Client: The target is a RelE/ParE family toxin of a type II toxin-antitoxin system from Oribacterium parvum, possibly just one domain of it.

Target sequence: MTSNYQYNFTKKVETDLDEILSYISIELSNPDAAASFLKDLQAVLASICSVPKIGRIVDNEFLPNREIRKSLVGNYVLYYLPDIKEKRIYVLRILYGRRNLDELVREINHF

Starting nanobody, numbered sequentially: DVQLVESGGGLVQPGGSLRLSCAASESTFGSGIRAWYRQGPGEQRELVAVINVSGTKLYADSVKGRFTISRDNAKNMVYLLMSNLRPEDTAVYYCNRLGGPPWGQGTQVTVSS

Predicted complex (target, then binder):
């Protein structure tokens, strides 16, 4: 059947993406890897919109919401929250590997 | 709510050039990534070019060296300059904020001898 889910980027996620693209393309001098990251991101988002619960639940005692999920995009982790009722995927952050989990916890708790 | 409206498409011979424009429907210029996509007949929509806030530009392999993305923040415009056009560039071209739907109506580019 058709996928009805739509995903939303917040301004914070747009900032995450801007920093990621600038880092890979400019700092690492690797624009081809930046383009590959975007292609992979779109594929991951399409999969999530097709199967909202495909990402693993984030099991962290400091997170208030038990439904936050994660999926990998290369070396980055995309954190998202499915809203089954509204058929929306809220993309919360895109962060480098697991060493940035503390930043997600702080952001959610200060929200 | 910013809507992006595409224009500048048309019929052109192989080797020709076109410049596509992407205008905000409101005068407010928001920060963010802008992208051009295209969808050929019977094809899935594919990413063509991206420009981020700091001006970093990325291109699909199929258009590198022929297409140039740019932005004019004073006019709230994003452009795609297409040079040395080929029949396989024939598609409806869309401008978007890299966030996915909603999509505009796009602008048709047809490259035909």
């Amino acid at each position: 059947m058709t996928s009805n889910y739509q995903y939303n980027f917040t301004k914070k996620v747009e900032t995450d993406l801007d920093e990621i693209l600038s880092y890979i393309s400019i700092e690492l001098s690797n624009p081809d890897a930046a383009a590959s990251f975007l292609k992979d991101l779109q594929a991951v988002l399409a999969s999530i919109c097709s199967v909202p619960k495909i990402g693993r639940i984030v099991d962290n005692e400091f997170l208030p919401n038990r439904e936050i999920r994660k999926s990998l995009v290369g070396n980055y982790v995309l954190y998202y929250l499915p809203d089954i009722k509204e058929k929306r995927i809220y993309v919360l952050r895109i962060l480098y590997g697991r060493r940035n989990l503390d930043e997600l916890v702080r952001e959610i708790n200060h929200f | 709510d910013v809507q992006l409206v595409e224009s500048g498409g048309g019929l052109v011979q192989p080797g020709g050039s076109l410049r596509l424009s992407c205008a905000a429907s409101e005068s407010t210029f928001g920060s963010g990534i802008r992208a051009w996509y295209r969808q050929g007949p019977g094809e899935q929509r594919e990413l063509v070019a991206v420009i981020n806030v700091s001006g970093t530009k990325l291109y699909a392999d199929s258009v590198k060296g022929r297409f140039t993305i740019s932005r004019d923040n004073a006019k709230n415009m994003v452009y795609l300059l297409m040079s040395n056009l080929r029949p396989e560039d024939t598609a409806v071209y869309y401008c978007n904020r890299l966030g996915g739907p909603p999509w505009g109506q796009g602008t048709q580019v047809t490259v035909s001898s």

Where is the site?

Consultant: Mostly on the target's helices, between K11 and L45, with strand residues Q6 and Y7 and loop residue F9 alongside. All structures and binding outcomes here are computed, not measured. Each mutant is built on the running best and compared with it.

Client: What does N52D/T56Q do in the nanobody's CDR2?

Consultant: Predicted affinity decreases sharply, and no reliable pose emerges. N52 hydrogen-bonds to the target's D18 and S22, while T56 only grazes the surface. Aspartate beside D18 could be repelled, though the substitutions cannot be separated.

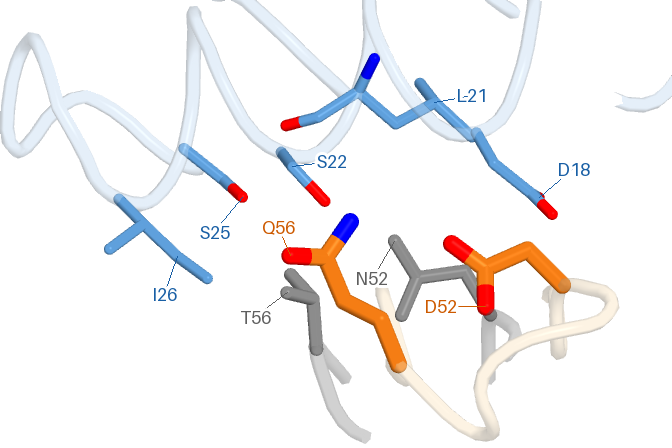
N52D/T56Q near target D18, S22 and I26, with old side chains gray, new ones orange and target residues blue. Only one of the repeated predictions is pictured each time, with dashes for its possible hydrogen bonds; a bond that most other predictions lack is treated as absent in the text.

Client: And V50E/S54H, also in CDR2?

Consultant: Again there is a large decrease in predicted affinity, with no trustworthy pose. V50 rests against target L38, and S54 hydrogen-bonds to target S22. Burying a charge against leucine is a plausible cost, but histidine may contribute.

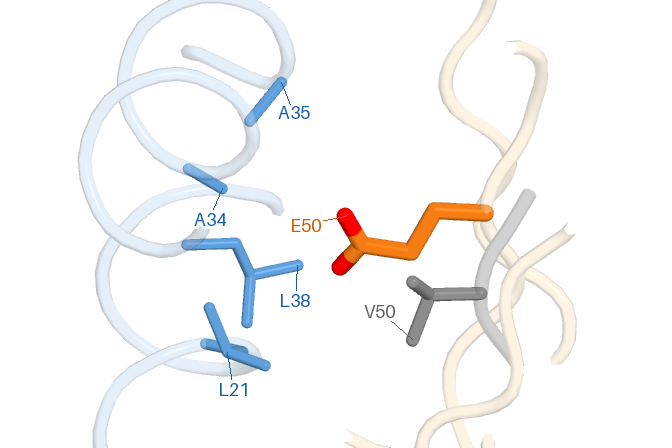
V50E with target L21, A34, A35 and L38.

Client: What about I33V/G100Y, in CDR1 and CDR3?

Consultant: Predicted affinity decreases, and the placement becomes uncertain. I33 packs against target L17, and G100 just brushes target Y7. Valine may reach too little or tyrosine may crowd the loop; the contacts cannot tell us.

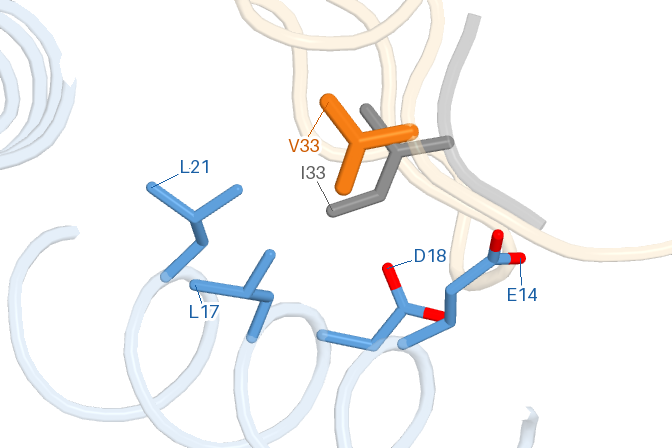
I33V with target E14, L17, D18 and L21.

Client: How does V53T/G99F fare, in CDR2 and CDR3?

Consultant: It increases predicted affinity and becomes the running best. Threonine keeps valine's packing and backbone hydrogen bond with target D18, and its hydroxyl adds another bond. Where G99 hardly reached the target, phenylalanine nestles among its Y7, F9, L38, L41, Q42 and L45. Filling that largely hydrophobic patch looks useful, though either substitution could be responsible.

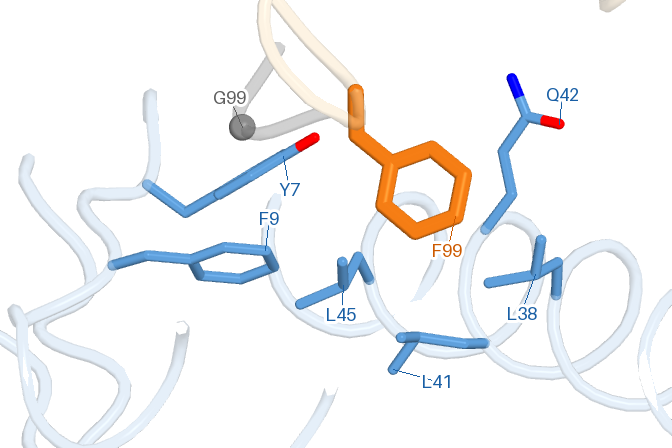
G99F with target Y7, F9, L38, L41, Q42 and L45.

Client: What if F99L follows?

Consultant: Predicted affinity decreases. Leucine packs only against target F9, giving up the rest of phenylalanine's patch. Being hydrophobic is apparently not enough; the ring's size and shape seem to matter.

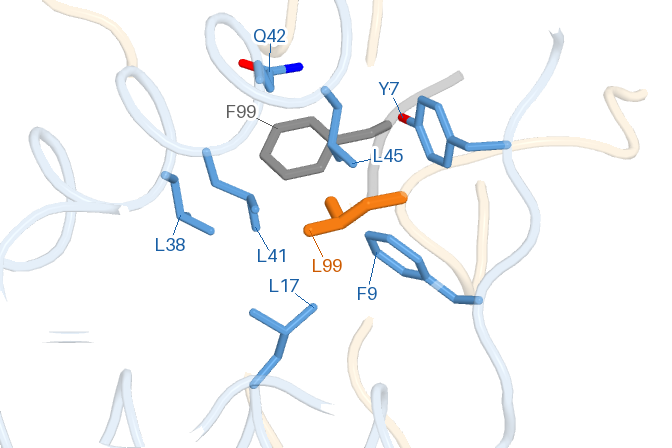
F99L with target Y7, F9, L38, L41 and L45.

Client: And T56N in CDR2?

Consultant: This decreases predicted affinity. In the running best, T56 hydrogen-bonds to target S22; asparagine instead bonds to S25 and leans on I26. The nanobody's N52 also loses its bond to the backbone of target D18, so the loop may sit less well.

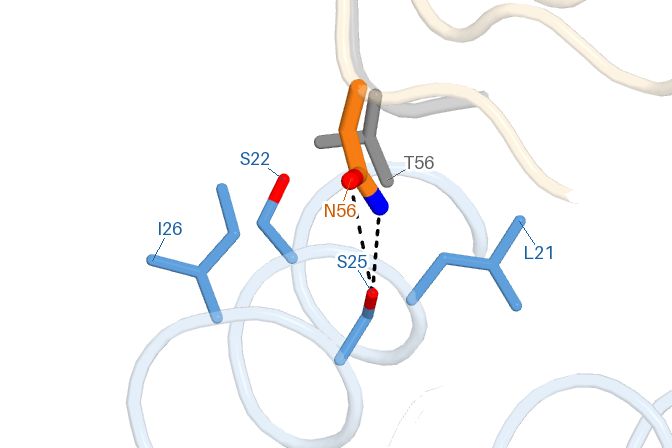
T56N with target L21, S22, S25 and I26.

Client: What happens with P101K in CDR3?

Consultant: Predicted affinity increases, so lysine is carried forward. Proline only skims target Q6, and lysine only skims target Y7, so the contacts do not explain the gain. Removing proline's backbone constraint might let the loop settle better.

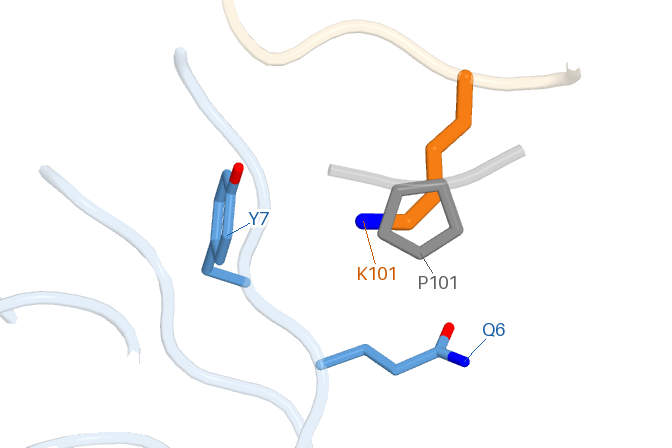
P101K with target Q6 and Y7.

Client: How about R97V/F99Q in the same loop?

Consultant: The decrease in predicted affinity is large. Valine gives up R97's salt bridge to target E14 and makes no lasting contact. Glutamine bonds to E14 and touches the target's F9, but abandons the rest of the hydrophobic patch. The nanobody's L98 also leaves target L38. Lost packing probably matters, though the salt bridge goes with it.

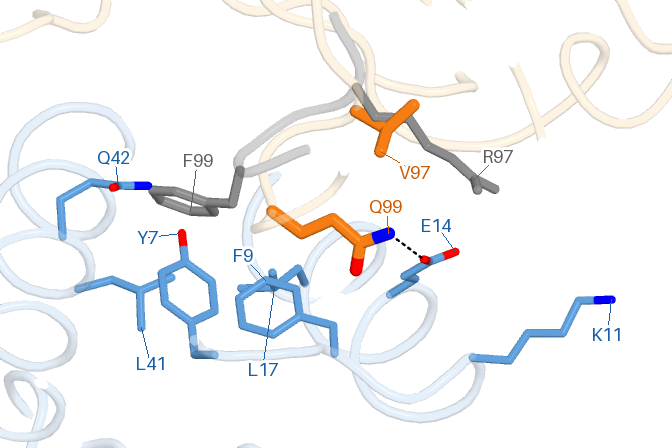
R97V/F99Q with target Y7, F9, E14, L17 and L41.

Client: What does G32H do in CDR1?

Consultant: It leaves predicted affinity about the same, and is not kept. Histidine packs against and hydrogen-bonds to target E14, which glycine scarcely touches. The nanobody's S31 gains bonds to target K11, while its L47 loses contact with target L38. Extra hydrogen bonds need not bring a net gain.

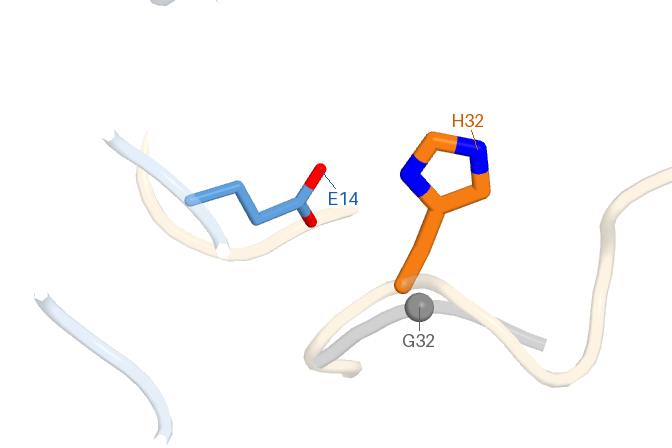
G32H with target E14.

Client: And F99L, now with K101 present?

Consultant: Once more, predicted affinity decreases. Leucine now contacts target Y7, F9, L41 and Q42 and makes a backbone hydrogen bond to Y7, but misses L17 and L38. That again suggests phenylalanine spans the patch better.

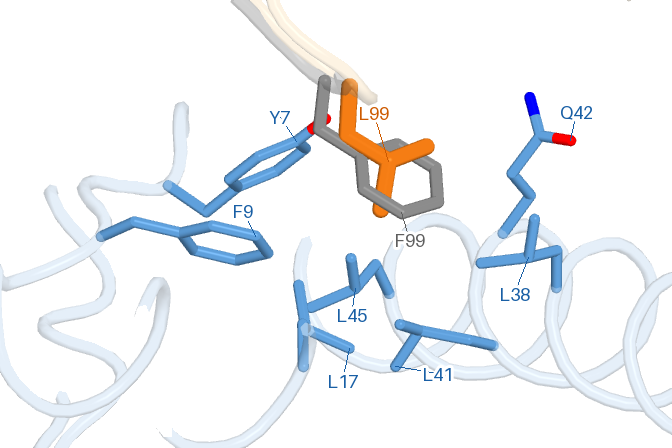
F99L with target Y7, F9, L17, L38, L41 and Q42.

Client: What about I33F/R97F, in CDR1 and CDR3?

Consultant: Predicted affinity decreases steeply. F33 reaches target L21 but loses isoleucine's packing and backbone bond with target E14. F97 gives up the salt bridge to E14 without any stable replacement. The nanobody's N52 and T53 also lose contacts with target D18, suggesting that added bulk displaces CDR2.

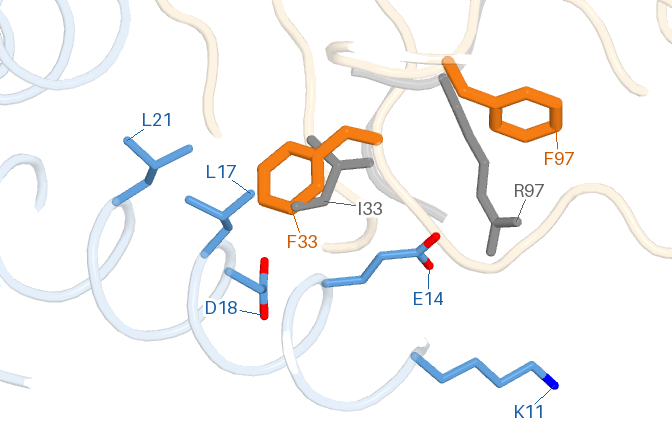
I33F/R97F with target K11, E14, L17, D18 and L21.

Client: And G32S/Y59F, in CDR1 and CDR2?

Consultant: Predicted affinity is essentially unchanged. Old and new side chains alike stay at the fringe, position 32 near target E14 and position 59 near target A35. The nanobody's S31 gains a hydrogen bond to target K11, without evident benefit.

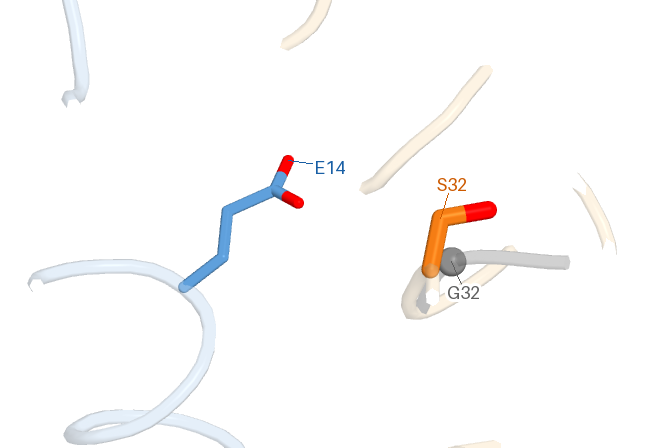
G32S with target E14.

Client: How does N52Y/T56N do in CDR2?

Consultant: It decreases predicted affinity. Tyrosine trades asparagine's bonds to target D18 and S22 for packing on L21 and S22 and a bond to S25, while N56 rests on target I26. The nanobody's S54 loses its bond to S22, and its L58 leaves L21. T56N was unfavorable alone earlier, so tyrosine need not be the cause.

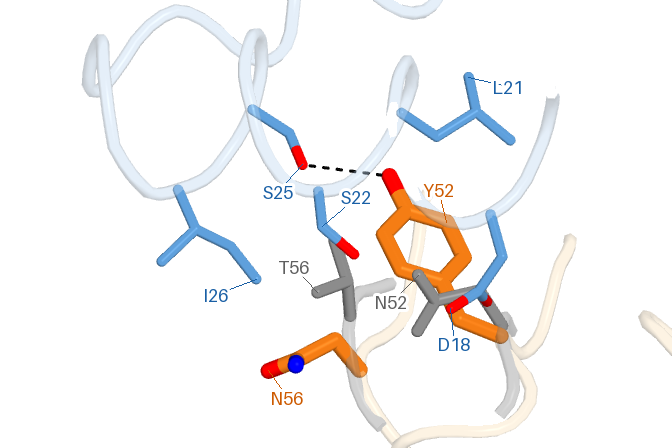
N52Y/T56N with target D18, L21, S22, S25 and I26.

Client: What about N52L alone?

Consultant: Predicted affinity holds about level. Asparagine's hydrogen bonds disappear, as does the bond from the nanobody's S54 to target S22, but leucine packs against target L21 and S22. Hydrophobic contact can apparently stand in for this polar network.

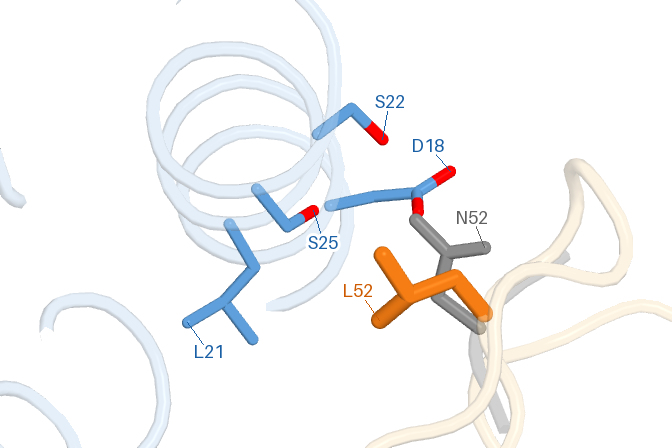
N52L with target D18, L21, S22 and S25.

Client: And I33L/S54R, in CDR1 and CDR2?

Consultant: There is no clear change in predicted affinity. Leucine keeps the packing against target E14, L17 and D18, without the backbone bond to E14. Arginine exchanges serine's bond to target S22 for a salt bridge to D18, and the nanobody's L98 leaves target L38. Gains and losses may cancel.

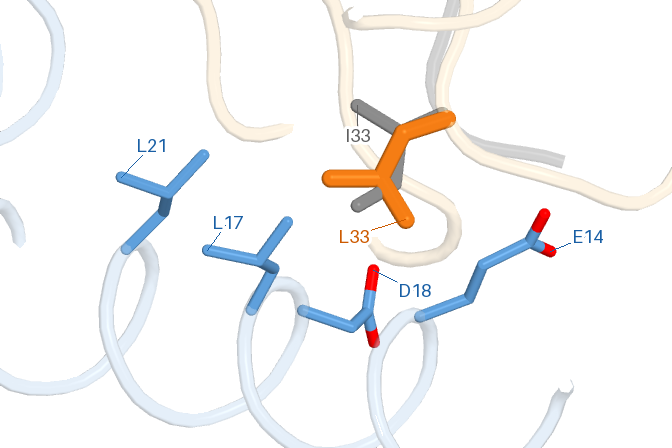
I33L with target E14, L17, D18 and L21.

Client: What does T53S/L58R do in CDR2?

Consultant: Predicted affinity decreases greatly, with no dependable pose. T53 packs on and bonds to target D18, and L58 lies against target L21, P31 and A34. A long, charged arginine probably suits that nonpolar surface poorly, though losing threonine's methyl group could also cost.

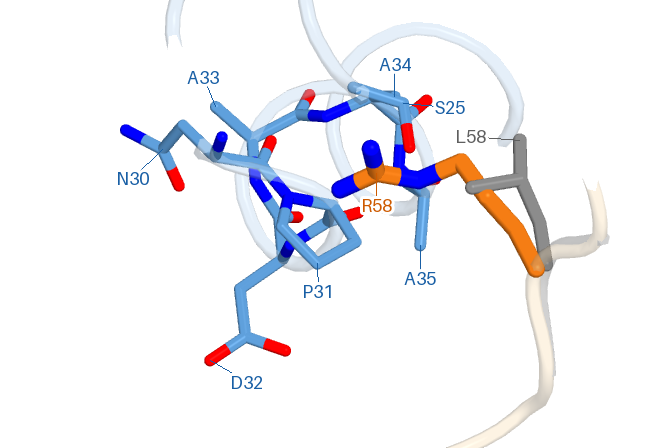
L58R laid onto the earlier design's pose, with target S25, P31, D32 and A34.

Client: How about G32H/L58I, in CDR1 and CDR2?

Consultant: Predicted affinity increases, making this the running best. Isoleucine keeps target L21 and A34 and exchanges P31 for A35 and L38. H32 again engages target E14, and the nanobody's S31 gains a backbone bond to target K11, while R97 loses its salt bridge to E14. Since G32H alone made little difference, isoleucine's fit is the likelier cause, perhaps together with histidine.

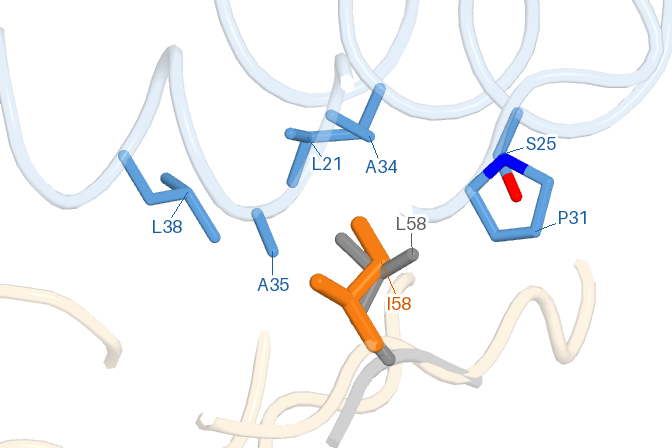
L58I with target L21, P31, A34, A35 and L38.

Client: And T53H/I58E in CDR2?

Consultant: A large decrease in predicted affinity follows. Histidine retains threonine's kinds of contact with target D18. Glutamate bonds to target S25 and packs on P31, A34 and L38, but loses L21 and A35. The nanobody's S31 loses its bond to target K11, and its D61 moves away from the like-charged target D32. Charge on a hydrophobic surface is again the suspect, though it is not isolated.

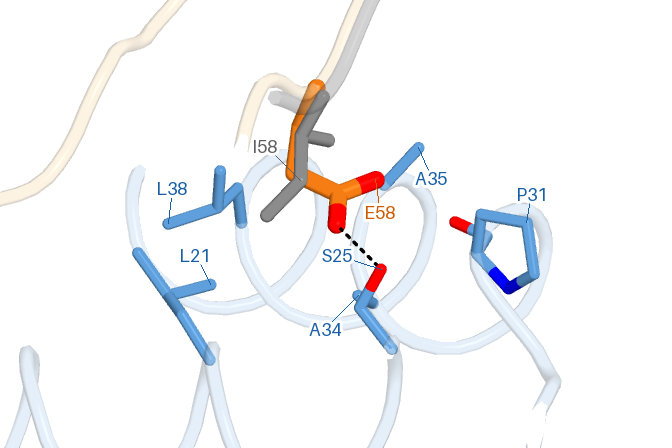
I58E with target L21, S25, P31, A34, A35 and L38.

Client: What about S31A/G100Q, in CDR1 and CDR3?

Consultant: Predicted affinity stays much the same. A31 lacks the backbone bond to target K11, and Q100 only grazes target Y7, F9 and E14, where glycine had no consistent contact. Both positions appear peripheral, and neither substitution is kept.

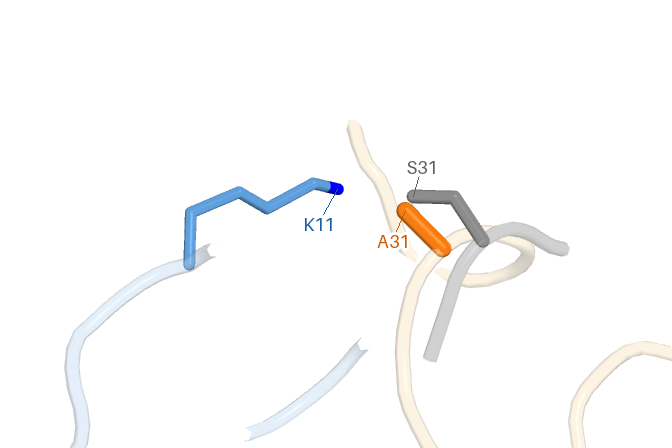
S31A with target K11.

Client: Which design is best overall?

Consultant: The one carrying G32H/V53T/L58I/G99F/P101K. Its predicted affinity is far above the starting design's, and its modelled interface is confident.

Final sequence: DVQLVESGGGLVQPGGSLRLSCAASESTFGSHIRAWYRQGPGEQRELVAVINTSGTKIYADSVKGRFTISRDNAKNMVYLLMSNLRPEDTAVYYCNRLFGKPWGQGTQVTVSS

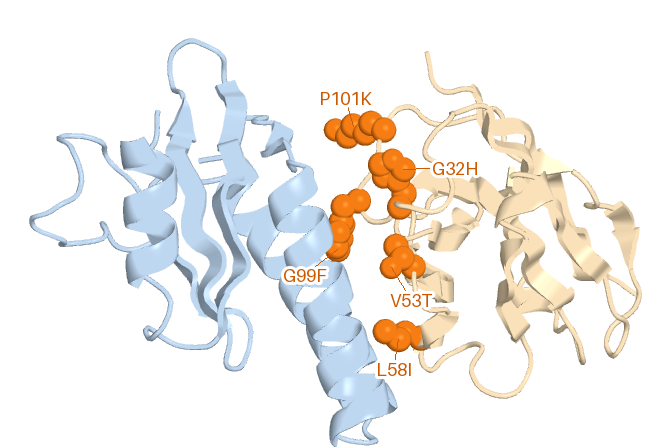
The final complex, with the target pale blue, the nanobody pale orange and side chains that differ from the start as orange spheres.

Client: So what does this target want from a binder?

Consultant: The predictions favor well-fitted hydrophobic side chains with polar contacts around them. Phenylalanine at nanobody position 99 covers target Y7, F9, L17, L38, L41, Q42 and L45 better than leucine does. I58 covers target L21, A34, A35 and L38, with the nanobody's V50 and L47 also against L38. Position 33 suits isoleucine, or probably leucine, against target L17.

Along the target's E14, D18 and S22, the best design places neutral hydrogen-bonding side chains: H32, N52, T53 and S54. These seem more negotiable, since leucine serves about equally at 52. Threonine is favored over asparagine at 56, and lysine over proline at 101, where the final model shows a hydrogen bond to target Q6.

The predictions argue against shrinking F99 and, less certainly because those substitutions came in pairs, against charge at 50 or 58, aspartate at 52, and a bulky ring at 33. Both mutants replacing R97 fare badly too, although the best design does without its salt bridge.